# Substitutions in an antibody Fv against a Pseudomonas methyl-accepting chemotaxis protein

Target, possibly a single domain of the chemotaxis protein: MTSANAVHITQIASLLRSLRDAVNELEQFELAHVKHLTGDQTVDSRQSLSQCFANFQNSITDMGNGLASVAVATGEVSEL

Starting Fv: VH: QVQLQESGPGLVKPSETLSLTCTVSGFSLSDDDLHWVRQAPGKGLEWLGVIYGGGTTQYNTPFTSRLTISVDTSKNQFSLKLSSVTAADTAVYYCARGPWFLRLHWGQGTLVTVSS VL: EIVLTQSPDFQSVTPKEKVTITCRASQSVGLLLHWYQQKPDQSPKLLIKHAKALESGIPSRFSGSGSGTDFTLTINSLEAEDAATYYCQQQKGAALTFGQGTKLEIK

In silico complex, binder last:
């Protein structure tokens, strides 16, 4: 039986998974694009993009950890 | 059912590169993070790094200059390379996976000995 | 960088006794702390997830408590098969850390 908290936890978990998927797809696309570039900007651009994606992954991880804490507190871990 | 299996040479010479593969089945690489963890004989567990589904990595600070983690999605394989090894790198190496905020599933581990 | 410190490092115990192992985090990890059991030549086995939740298939004599920085693993009636090394592990951030381990031996 699903509580109102379980519905919102499930919704947020689904949004975070979709966000992670979109970030992973963007990363694969942008890094592949930069990999095909030649010339004086390729190393700096690749390093900058890698840091941006690391920042994205850290932020998503923090939000997921926050959601996990809520789910544990309400007994809804299985909804994750 | 998630399964992980580490593989690679059991013996590596000092100053060379340790190279390991983790073969994974039963899950989508796009949804999961893959971690490498090691354990020296008689010692505790040491986290080495993580790779995300999109290819981004994060490494434990002591290893940032020597460690490379990569993925081959066509083969469901993850790789670890650790350069310039010494006897201190002798350990059982584990791969472990899971969604970023859920429990980890561990492989069996593979012993790598660094010796002349 | 979150350091986990376990206590004690080693304990020799008699079967049927209650055993308590503690884990202290250098900063709050909320409920994102897990307990593992490891026997010689085996990979770590999850016992308790998210500080308090018993993993499927783990005997009910194991329990976990705590939040924030102070956590406890309890074995309420020790069995001979519980002789192992126990680790806490935090998962607040992407960079995982482990406690140094607590080795339990049977007298």
């Amino acid at each position: 039986m699903t509580s109102a908290n379980a519905v919102h936890i499930t919704q947020i978990a689904s949004l975070l998974r979709s966000l992670r998927d979109a970030v992973n797809e963007l990363e694969q696309f942008e890094l592949a694009h930069v990999k095909h570039l030649t010339g004086d900007q390729t190393v700096d651009s690749r390093q900058s993009l890698s840091q941006c994606f690391a920042n994205f992954q850290n932020s998503i991880t923090d939000m997921g950890n926050g959601l996990a804490s809520v789910a544990v507190a309400t007994g809804e871990v299985s909804e994750l | 059912q998630v399964q992980l299996q580490e593989s690679g040479p059991g013996l590596v010479k000092p100053s060379e590169t340790l190279s390991l593969t983790c073969t994974v089945s039963g899950f989508s690489l796009s949804d999961d993070d893959l971690h490498w963890v090691r354990q020296a004989p008689g010692k505790g567990l040491e986290w080495l790094g993580v790779i995300y589904g999109g290819g981004t990595t994060q490494y434990n600070t002591p290893f940032t200059s020597r460690l490379t983690i990569s993925v081959d999605t066509s083969k469901n394989q993850f790789s670890l390379k650790l350069s310039s090894v010494t006897a201190a790198d002798t350990a059982v190496y584990y791969c472990a996976r899971g969604p970023w905020f859920l429990r980890l599933h561990w492989g069996q581990g593979t012993l790598v000995t660094v010796s002349s | 960088e979150i350091v986990l410190t376990q206590s004690p490092d080693f304990q020799s115990v008699t079967p049927k006794e209650k055993v308590t192992i503690t884990c202290r985090a250098s900063q709050s990890v909320g409920l994102l702390l897990h307990w593992y059991q490891q026997k010689p030549d085996q990979s770590p086995k999850l016992l308790i997830k998210h500080a308090k939740a018993l993993e499927s298939g783990i005997p009910s004599r194991f329990s976990g408590s705590g939040s924030g920085t102070d956590f406890t693993l309890t074995i309420n009636s020790l069995e001979a098969e519980d002789a192992a090394t126990y680790y806490c592990q935090q998962q607040k951030g992407a960079a995982l850390t482990f406690g140094q381990g607590t080795k339990l031996e049977i007298k």

The site was largely helical. In the starting model, VH CDR-H1 and CDR-H2 faced a polar patch that included target R20, N24, E27, Q28, Q57 and N58. CDR-H3 reached a more hydrophobic surface around L16, I60, G64 and L80, while the VL loops lay along N65 and V72.

Binder residues are marked VH or VL, and unmarked residues belong to the target. Numbering is sequential along each chain and follows no antibody scheme. All structures and binding changes were computed predictions, not measurements.

## Trial 1: VH Q58→K + VH L102→M + VL K92→L

This combination was predicted to diminish binding, so the starting Fv remained the running best. Originally, VH Q58 hydrogen-bonded to N58, VH L102 rested against L80, and VL K92 made a backbone hydrogen bond with N65. The variant could not be placed reliably on the target, leaving its contacts unknown and no single substitution to blame.

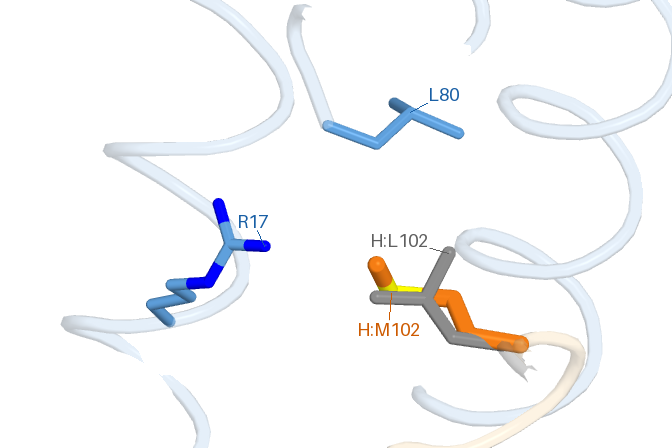
VH L102→M laid onto the earlier pose near R17 and L80, with the old side chain gray, the new one orange and target residues blue. These views use one predicted model apiece and draw its polar contacts as dashes; the discussion ignores those that don't recur across predictions.

## Trial 2: VH W100→G

Predicted binding hardly moved, and the glycine was not kept. The CDR-H3 tryptophan had covered L16, R20, I60, T61 and G64, whereas glycine held no lasting contact. The salt bridge from VH D33 to R20 also disappeared, and VH F101 traded L80 for L16. That neighboring ring may have partly compensated, but the tryptophan appeared to contribute less than its broad footprint suggested.

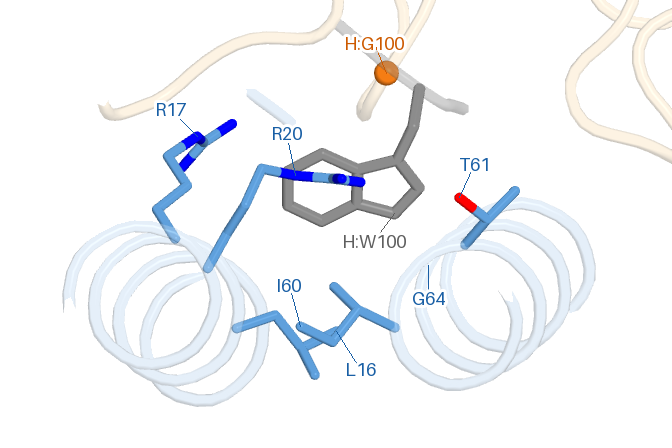
VH W100→G with target L16, R17, R20, I60, T61 and G64.

## Trial 3: VH Y52→W

Tryptophan at this CDR-H2 position was predicted to boost binding greatly, and the variant became the running best. Both rings lay against Q57. The new hydrogen bonds arose elsewhere: one from VL H50 to S69, and a backbone bond between VL A94 and N58. The broader indole may have seated the whole Fv more favorably against the helical surface.

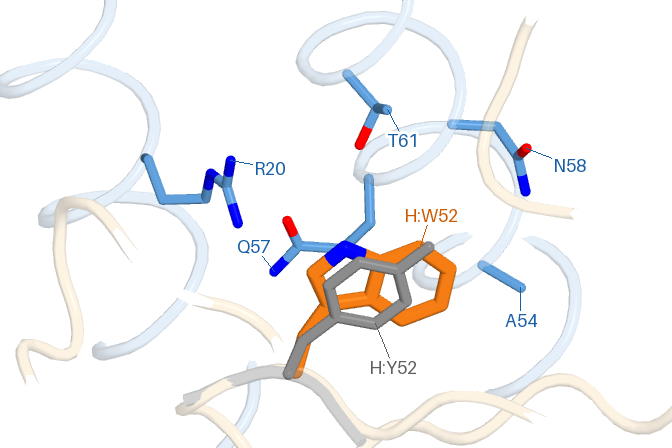
VH Y52→W with target R20, A54, Q57, N58 and T61.

## Trial 4: VL L32→A

Shortening this CDR-L1 side chain was predicted to boost binding, and the alanine was carried forward. Leucine had pressed against N65, while alanine only grazed S69. Meanwhile, VH L102 gained contact with V72 and E79, and VL K92 formed a salt bridge with D62. Removing nonpolar bulk from a polar spot plausibly let the surrounding loops settle.

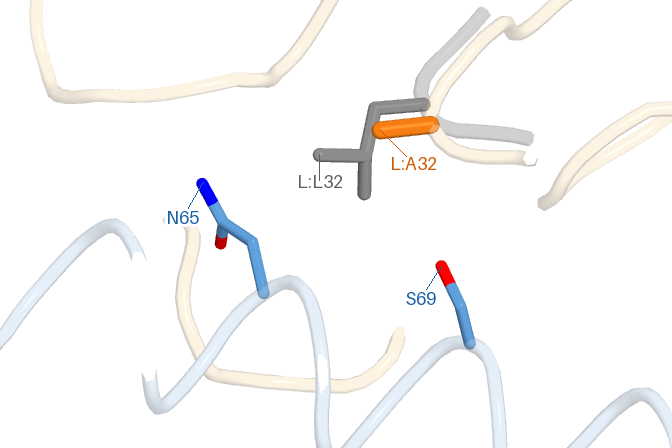
VL L32→A beside target N65 and S69.

## Trial 5: VH G54→Y + VL G93→Y + VL A94→N

Together these were predicted to diminish binding sharply, and all were dropped. In CDR-H2, VH Y54 lost the glycine's backbone hydrogen bond with N24 and found no stable partner. In CDR-L3, VL Y93 leaned on N58 and T61, which glycine had only brushed, and VL N94 bonded to R20 in place of the backbone bond with N58.

The pose shifted, breaking the bonds from VH S30 to N24 and from VH D33 to T61. Added bulk may have displaced the Fv from its polar anchors, although the individual effects could not be separated.

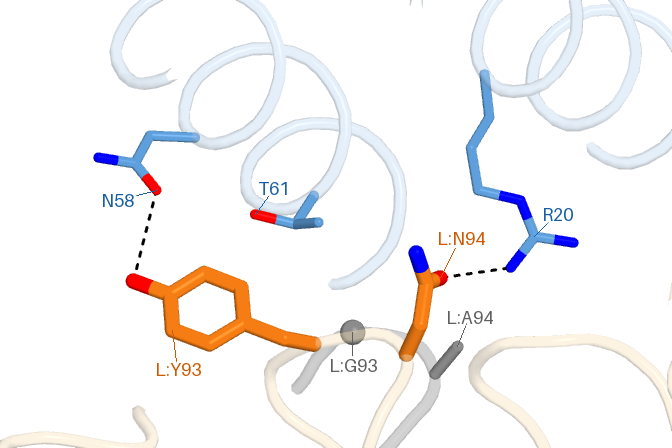
VL G93→Y + VL A94→N near target R20, N58 and T61, with the old binder laid onto the new pose.

## Trial 6: VH T56→S + VH G98→N + VH W100→I

The set was predicted to boost binding and joined the running best. VH S56 preserved the threonine's hydrogen bonds to E27 and its contact with F53 and A54. VH N98 lightly touched N65, where glycine had made no steady contact. VH I100 lay against L16 and R17 as tryptophan had, but met R20 instead of G64.

Nearby, VH F101 reached I9, VH W52 reached N58 and VH G53 gained a backbone bond with Q28, while VH L102 left A68, V72 and E79. A compact hydrophobic side chain may have let CDR-H3 repack, but the gain could be assigned only to the whole set.

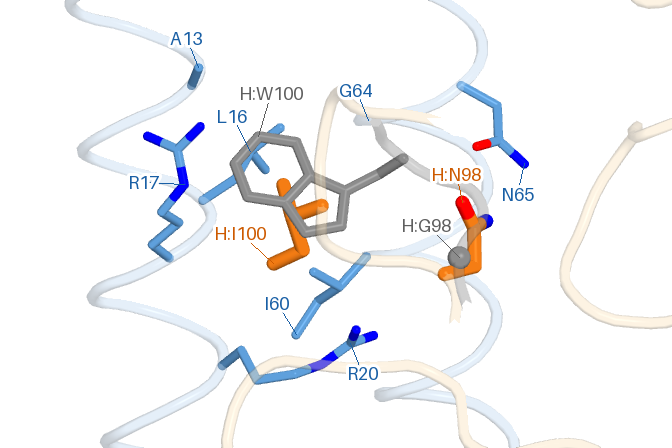
VH W100→I + VH G98→N with target residues including L16, R17, R20, G64 and N65.

## Trial 7: VH G53→S + VH G54→R + VL L31→H

These substitutions left predicted binding about level and were not adopted. VH S53 hydrogen-bonded to N24, replacing a backbone bond with Q28. VH R54 gave up its backbone bond with N24 but stretched along N24, E27 and Q28, bonding to Q28 and forming a salt bridge with E25. VL H31 bonded to S69 and met V72, where leucine had only skimmed the surface, but VL H50 lost its hold on S69. The new interactions seemed largely to replace old ones.

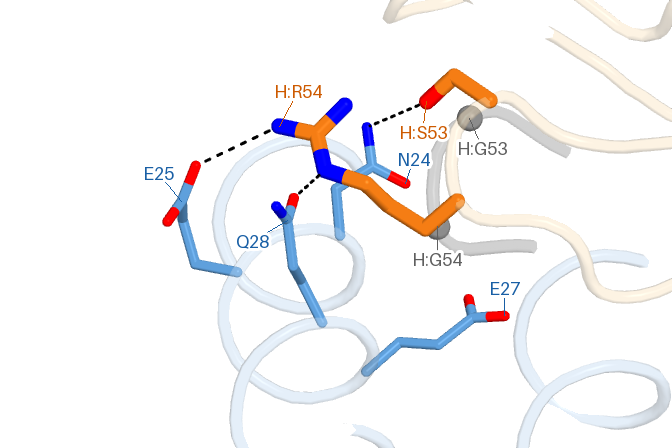
VH G54→R + VH G53→S with target N24, E25, E27 and Q28.

## Trial 8: VH S30→E

No appreciable change in binding was predicted, and serine stayed. The backbone hydrogen bond from this CDR-H1 position to N24 survived, as expected if it did not rely on the binder's side chain. Glutamate brought a negative charge close to D21 without an evident penalty.

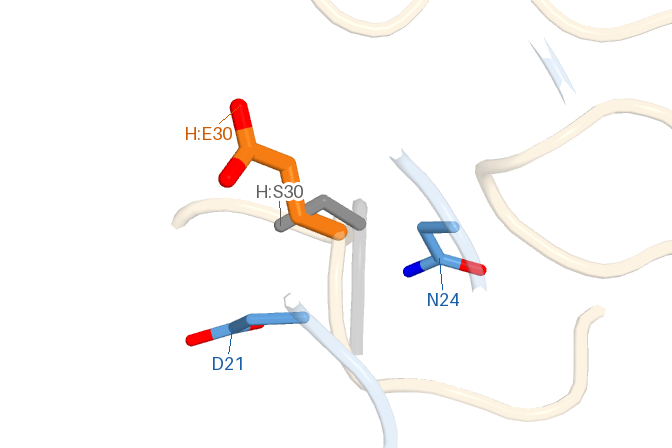
VH S30→E near target D21 and N24.

## Trial 9: VH W52→H + VL H50→L + VL A53→L

This variant was predicted to diminish binding greatly and was set aside. VH W52 had spanned A54, Q57 and N58, but the smaller histidine reached only Q57. In CDR-L2, VL L50 retained A68 and V72 and added L80, yet could not supply histidine's hydrogen bond to S69. VL L53 met V77 and L80 instead of V72. Reduced aromatic coverage and the lost polar bond were both plausible causes, though neither was tested alone here.

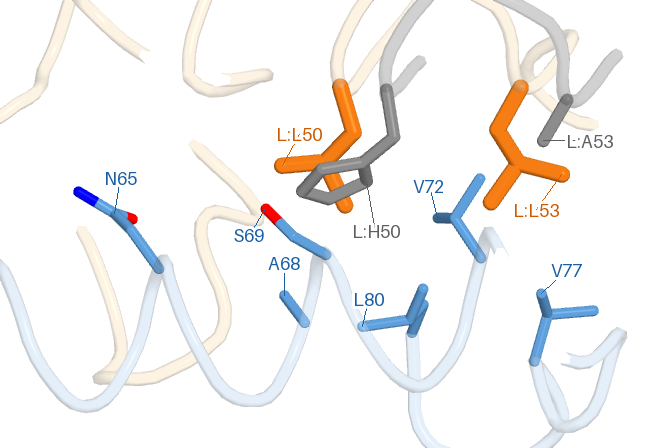
VL H50→L + VL A53→L with target N65, A68, S69, V72, V77 and L80.

## Trial 10: VL K92→T

Threonine was predicted to bind about as well as lysine, which was retained. In the running best, this CDR-L3 lysine only brushed D62, and threonine made similarly faint contact with N58 and D62. VL Q91 lost its grip on N65, while VH I100 gained I60 and VH D31 gained R17, changes that may have offset each other.

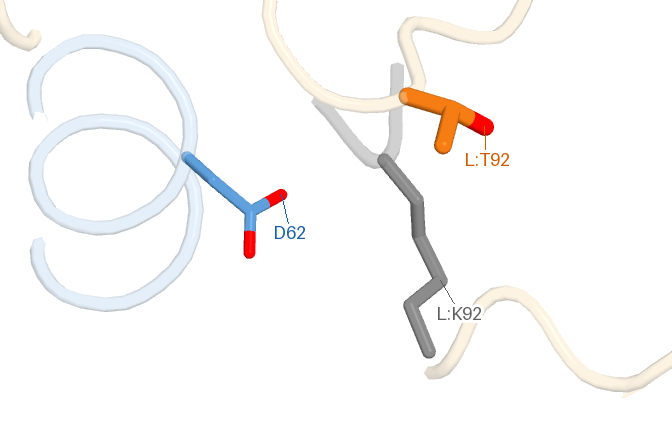
VL K92→T beside target D62.

## Trial 11: VH S30→T + VH D31→S + VH L102→E

Computed binding was essentially unchanged, and the running best stood. VH T30 kept the backbone bond with N24. VH S31 kept the one with R20 and replaced a like-charge approach to D21 with a hydrogen bond. VH E102, however, lost leucine's hydrophobic contact with L80. Either a gain and a loss cancelled, or neither mattered much.

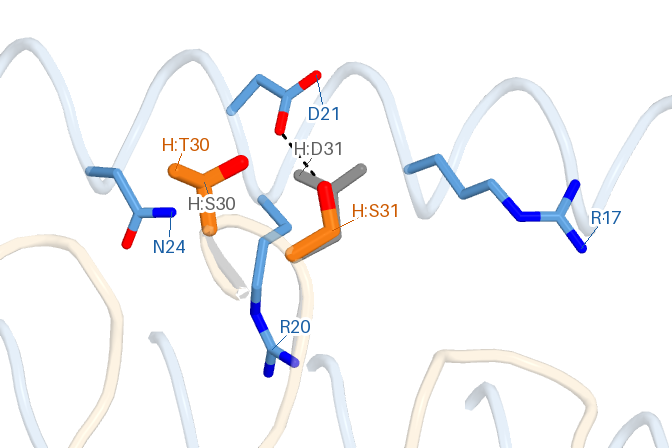
VH D31→S + VH S30→T with target R17, R20, D21 and N24.

## Trial 12: VH G53→N

Asparagine made little difference to predicted binding and was not carried forward. It preserved the backbone bond with Q28 and added contact with N24. VH D31 also exchanged its proximity to D21 for a salt bridge with R17. These favorable-looking contacts did not explain the flat result.

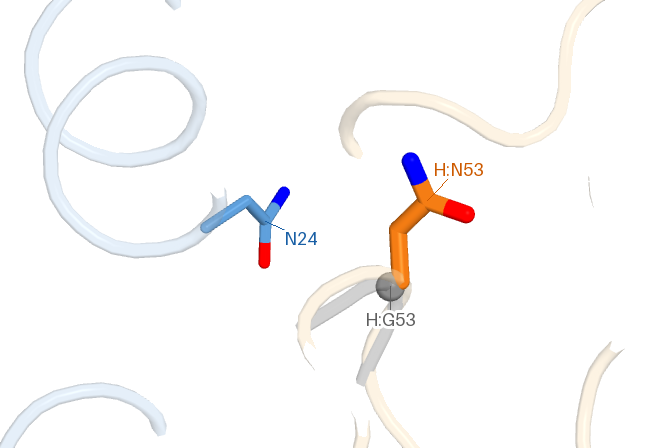
VH G53→N beside target N24.

## Trial 13: VL A32→N

Modelled binding held steady, so alanine remained. Asparagine lay against N65 and turned a glancing contact with S69 into a hydrogen bond, while VL Q91 lost its packing against N65. Taken with trial 4, this suggested that the position accepted a small or polar side chain more readily than leucine.

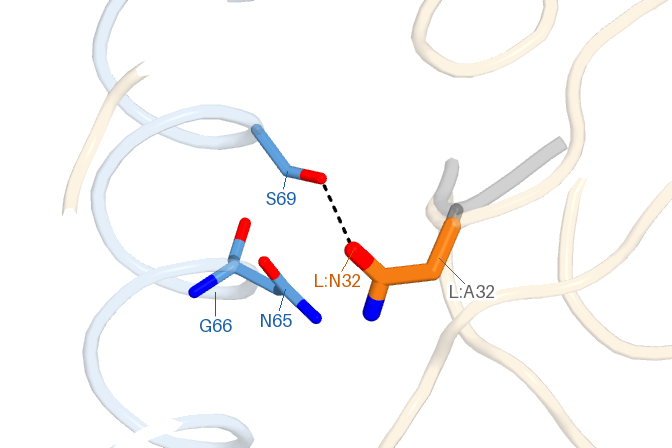
VL A32→N with target N65, G66 and S69.

## Trial 14: VH S30→N

The predicted effect on binding was negligible, and the substitution was not kept. Asparagine made the same backbone bond with N24 as serine, glutamate and threonine had, suggesting that side-chain identity mattered little here.

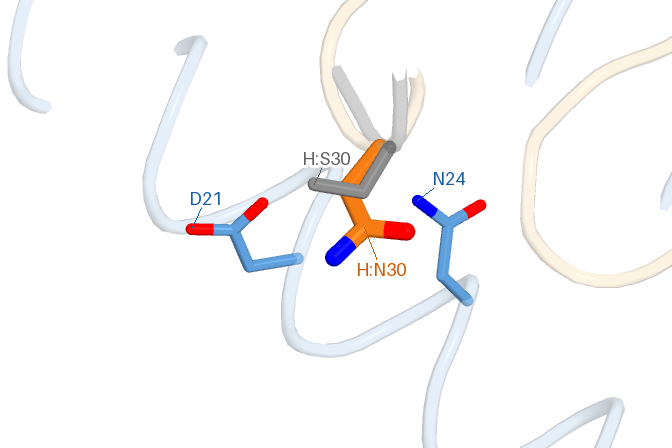
VH S30→N near target D21 and N24.

## Trial 15: VL K49→R

This framework substitution was predicted neither to boost nor to diminish binding appreciably, and lysine stayed. Lysine had just reached V72, while arginine skimmed V77 and L80, consistent with a peripheral position. The hydrogen bond from VL H50 to S69 disappeared at no clear cost.

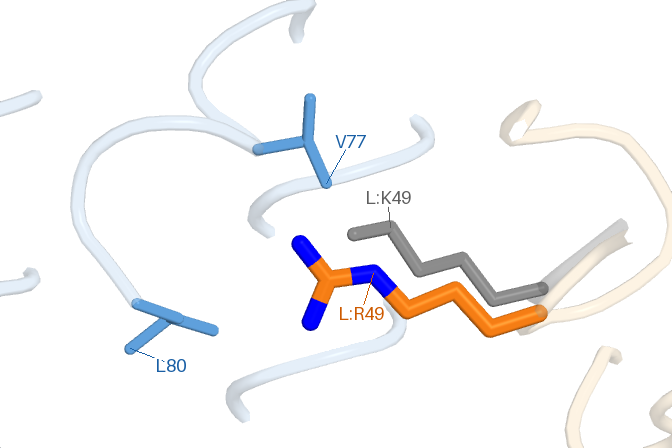
VL K49→R near target V77 and L80.

## The final design: VH Y52→W + VH T56→S + VH G98→N + VH W100→I + VL L32→A

The overall best was the trial 6 variant, which included the substitutions from trials 3 and 4. Together they were predicted to boost binding greatly over the start, and the interface was modelled with confidence.

Final Fv: VH: QVQLQESGPGLVKPSETLSLTCTVSGFSLSDDDLHWVRQAPGKGLEWLGVIWGGGSTQYNTPFTSRLTISVDTSKNQFSLKLSSVTAADTAVYYCARNPIFLRLHWGQGTLVTVSS VL: EIVLTQSPDFQSVTPKEKVTITCRASQSVGLALHWYQQKPDQSPKLLIKHAKALESGIPSRFSGSGSGTDFTLTINSLEAEDAATYYCQQQKGAALTFGQGTKLEIK

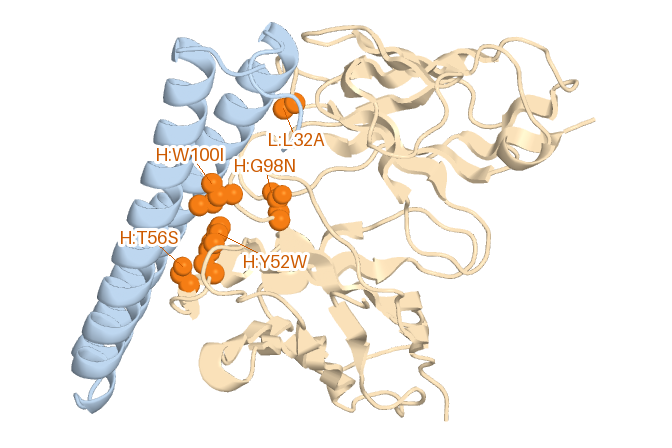
The whole final complex, with the target pale blue, the binder pale orange and side chains that differ from the start as orange spheres.

## What the predictions favored for this target

The clearest preferences came from single substitutions: a broad aromatic ring at VH 52, lying over A54, Q57 and N58, and a small or polar residue at VL 32, beside N65 and S69. In CDR-H3, the best model placed VH F101 on a hydrophobic patch of I9, A13, L67, A68, A71 and L80, with VH I100 against L16, R17 and R20. A large ring was unnecessary at VH 100.

Polar contacts completed the interface. Acidic VH D33 paired with R20, a small hydroxyl residue at VH 56 with E27, and the VH Q58 amide with N58, while VL H50 covered A68, S69 and V72. Backbone hydrogen bonds tied CDR-H1 and CDR-H2 to N24 and Q28, and CDR-L3 to D62 and N65.

The predictions argued against leucine at VL 32 and against three combinations: enlarging VH 54, VL 93 and VL 94 together; shrinking VH 52 while placing leucines at VL 50 and VL 53; and VH Q58→K + VH L102→M + VL K92→L. VH 30, VH 53, VL 49 and VL 92 tolerated the single substitutions tried, but extra hydrogen bonds or salt bridges did not by themselves ensure stronger predicted binding.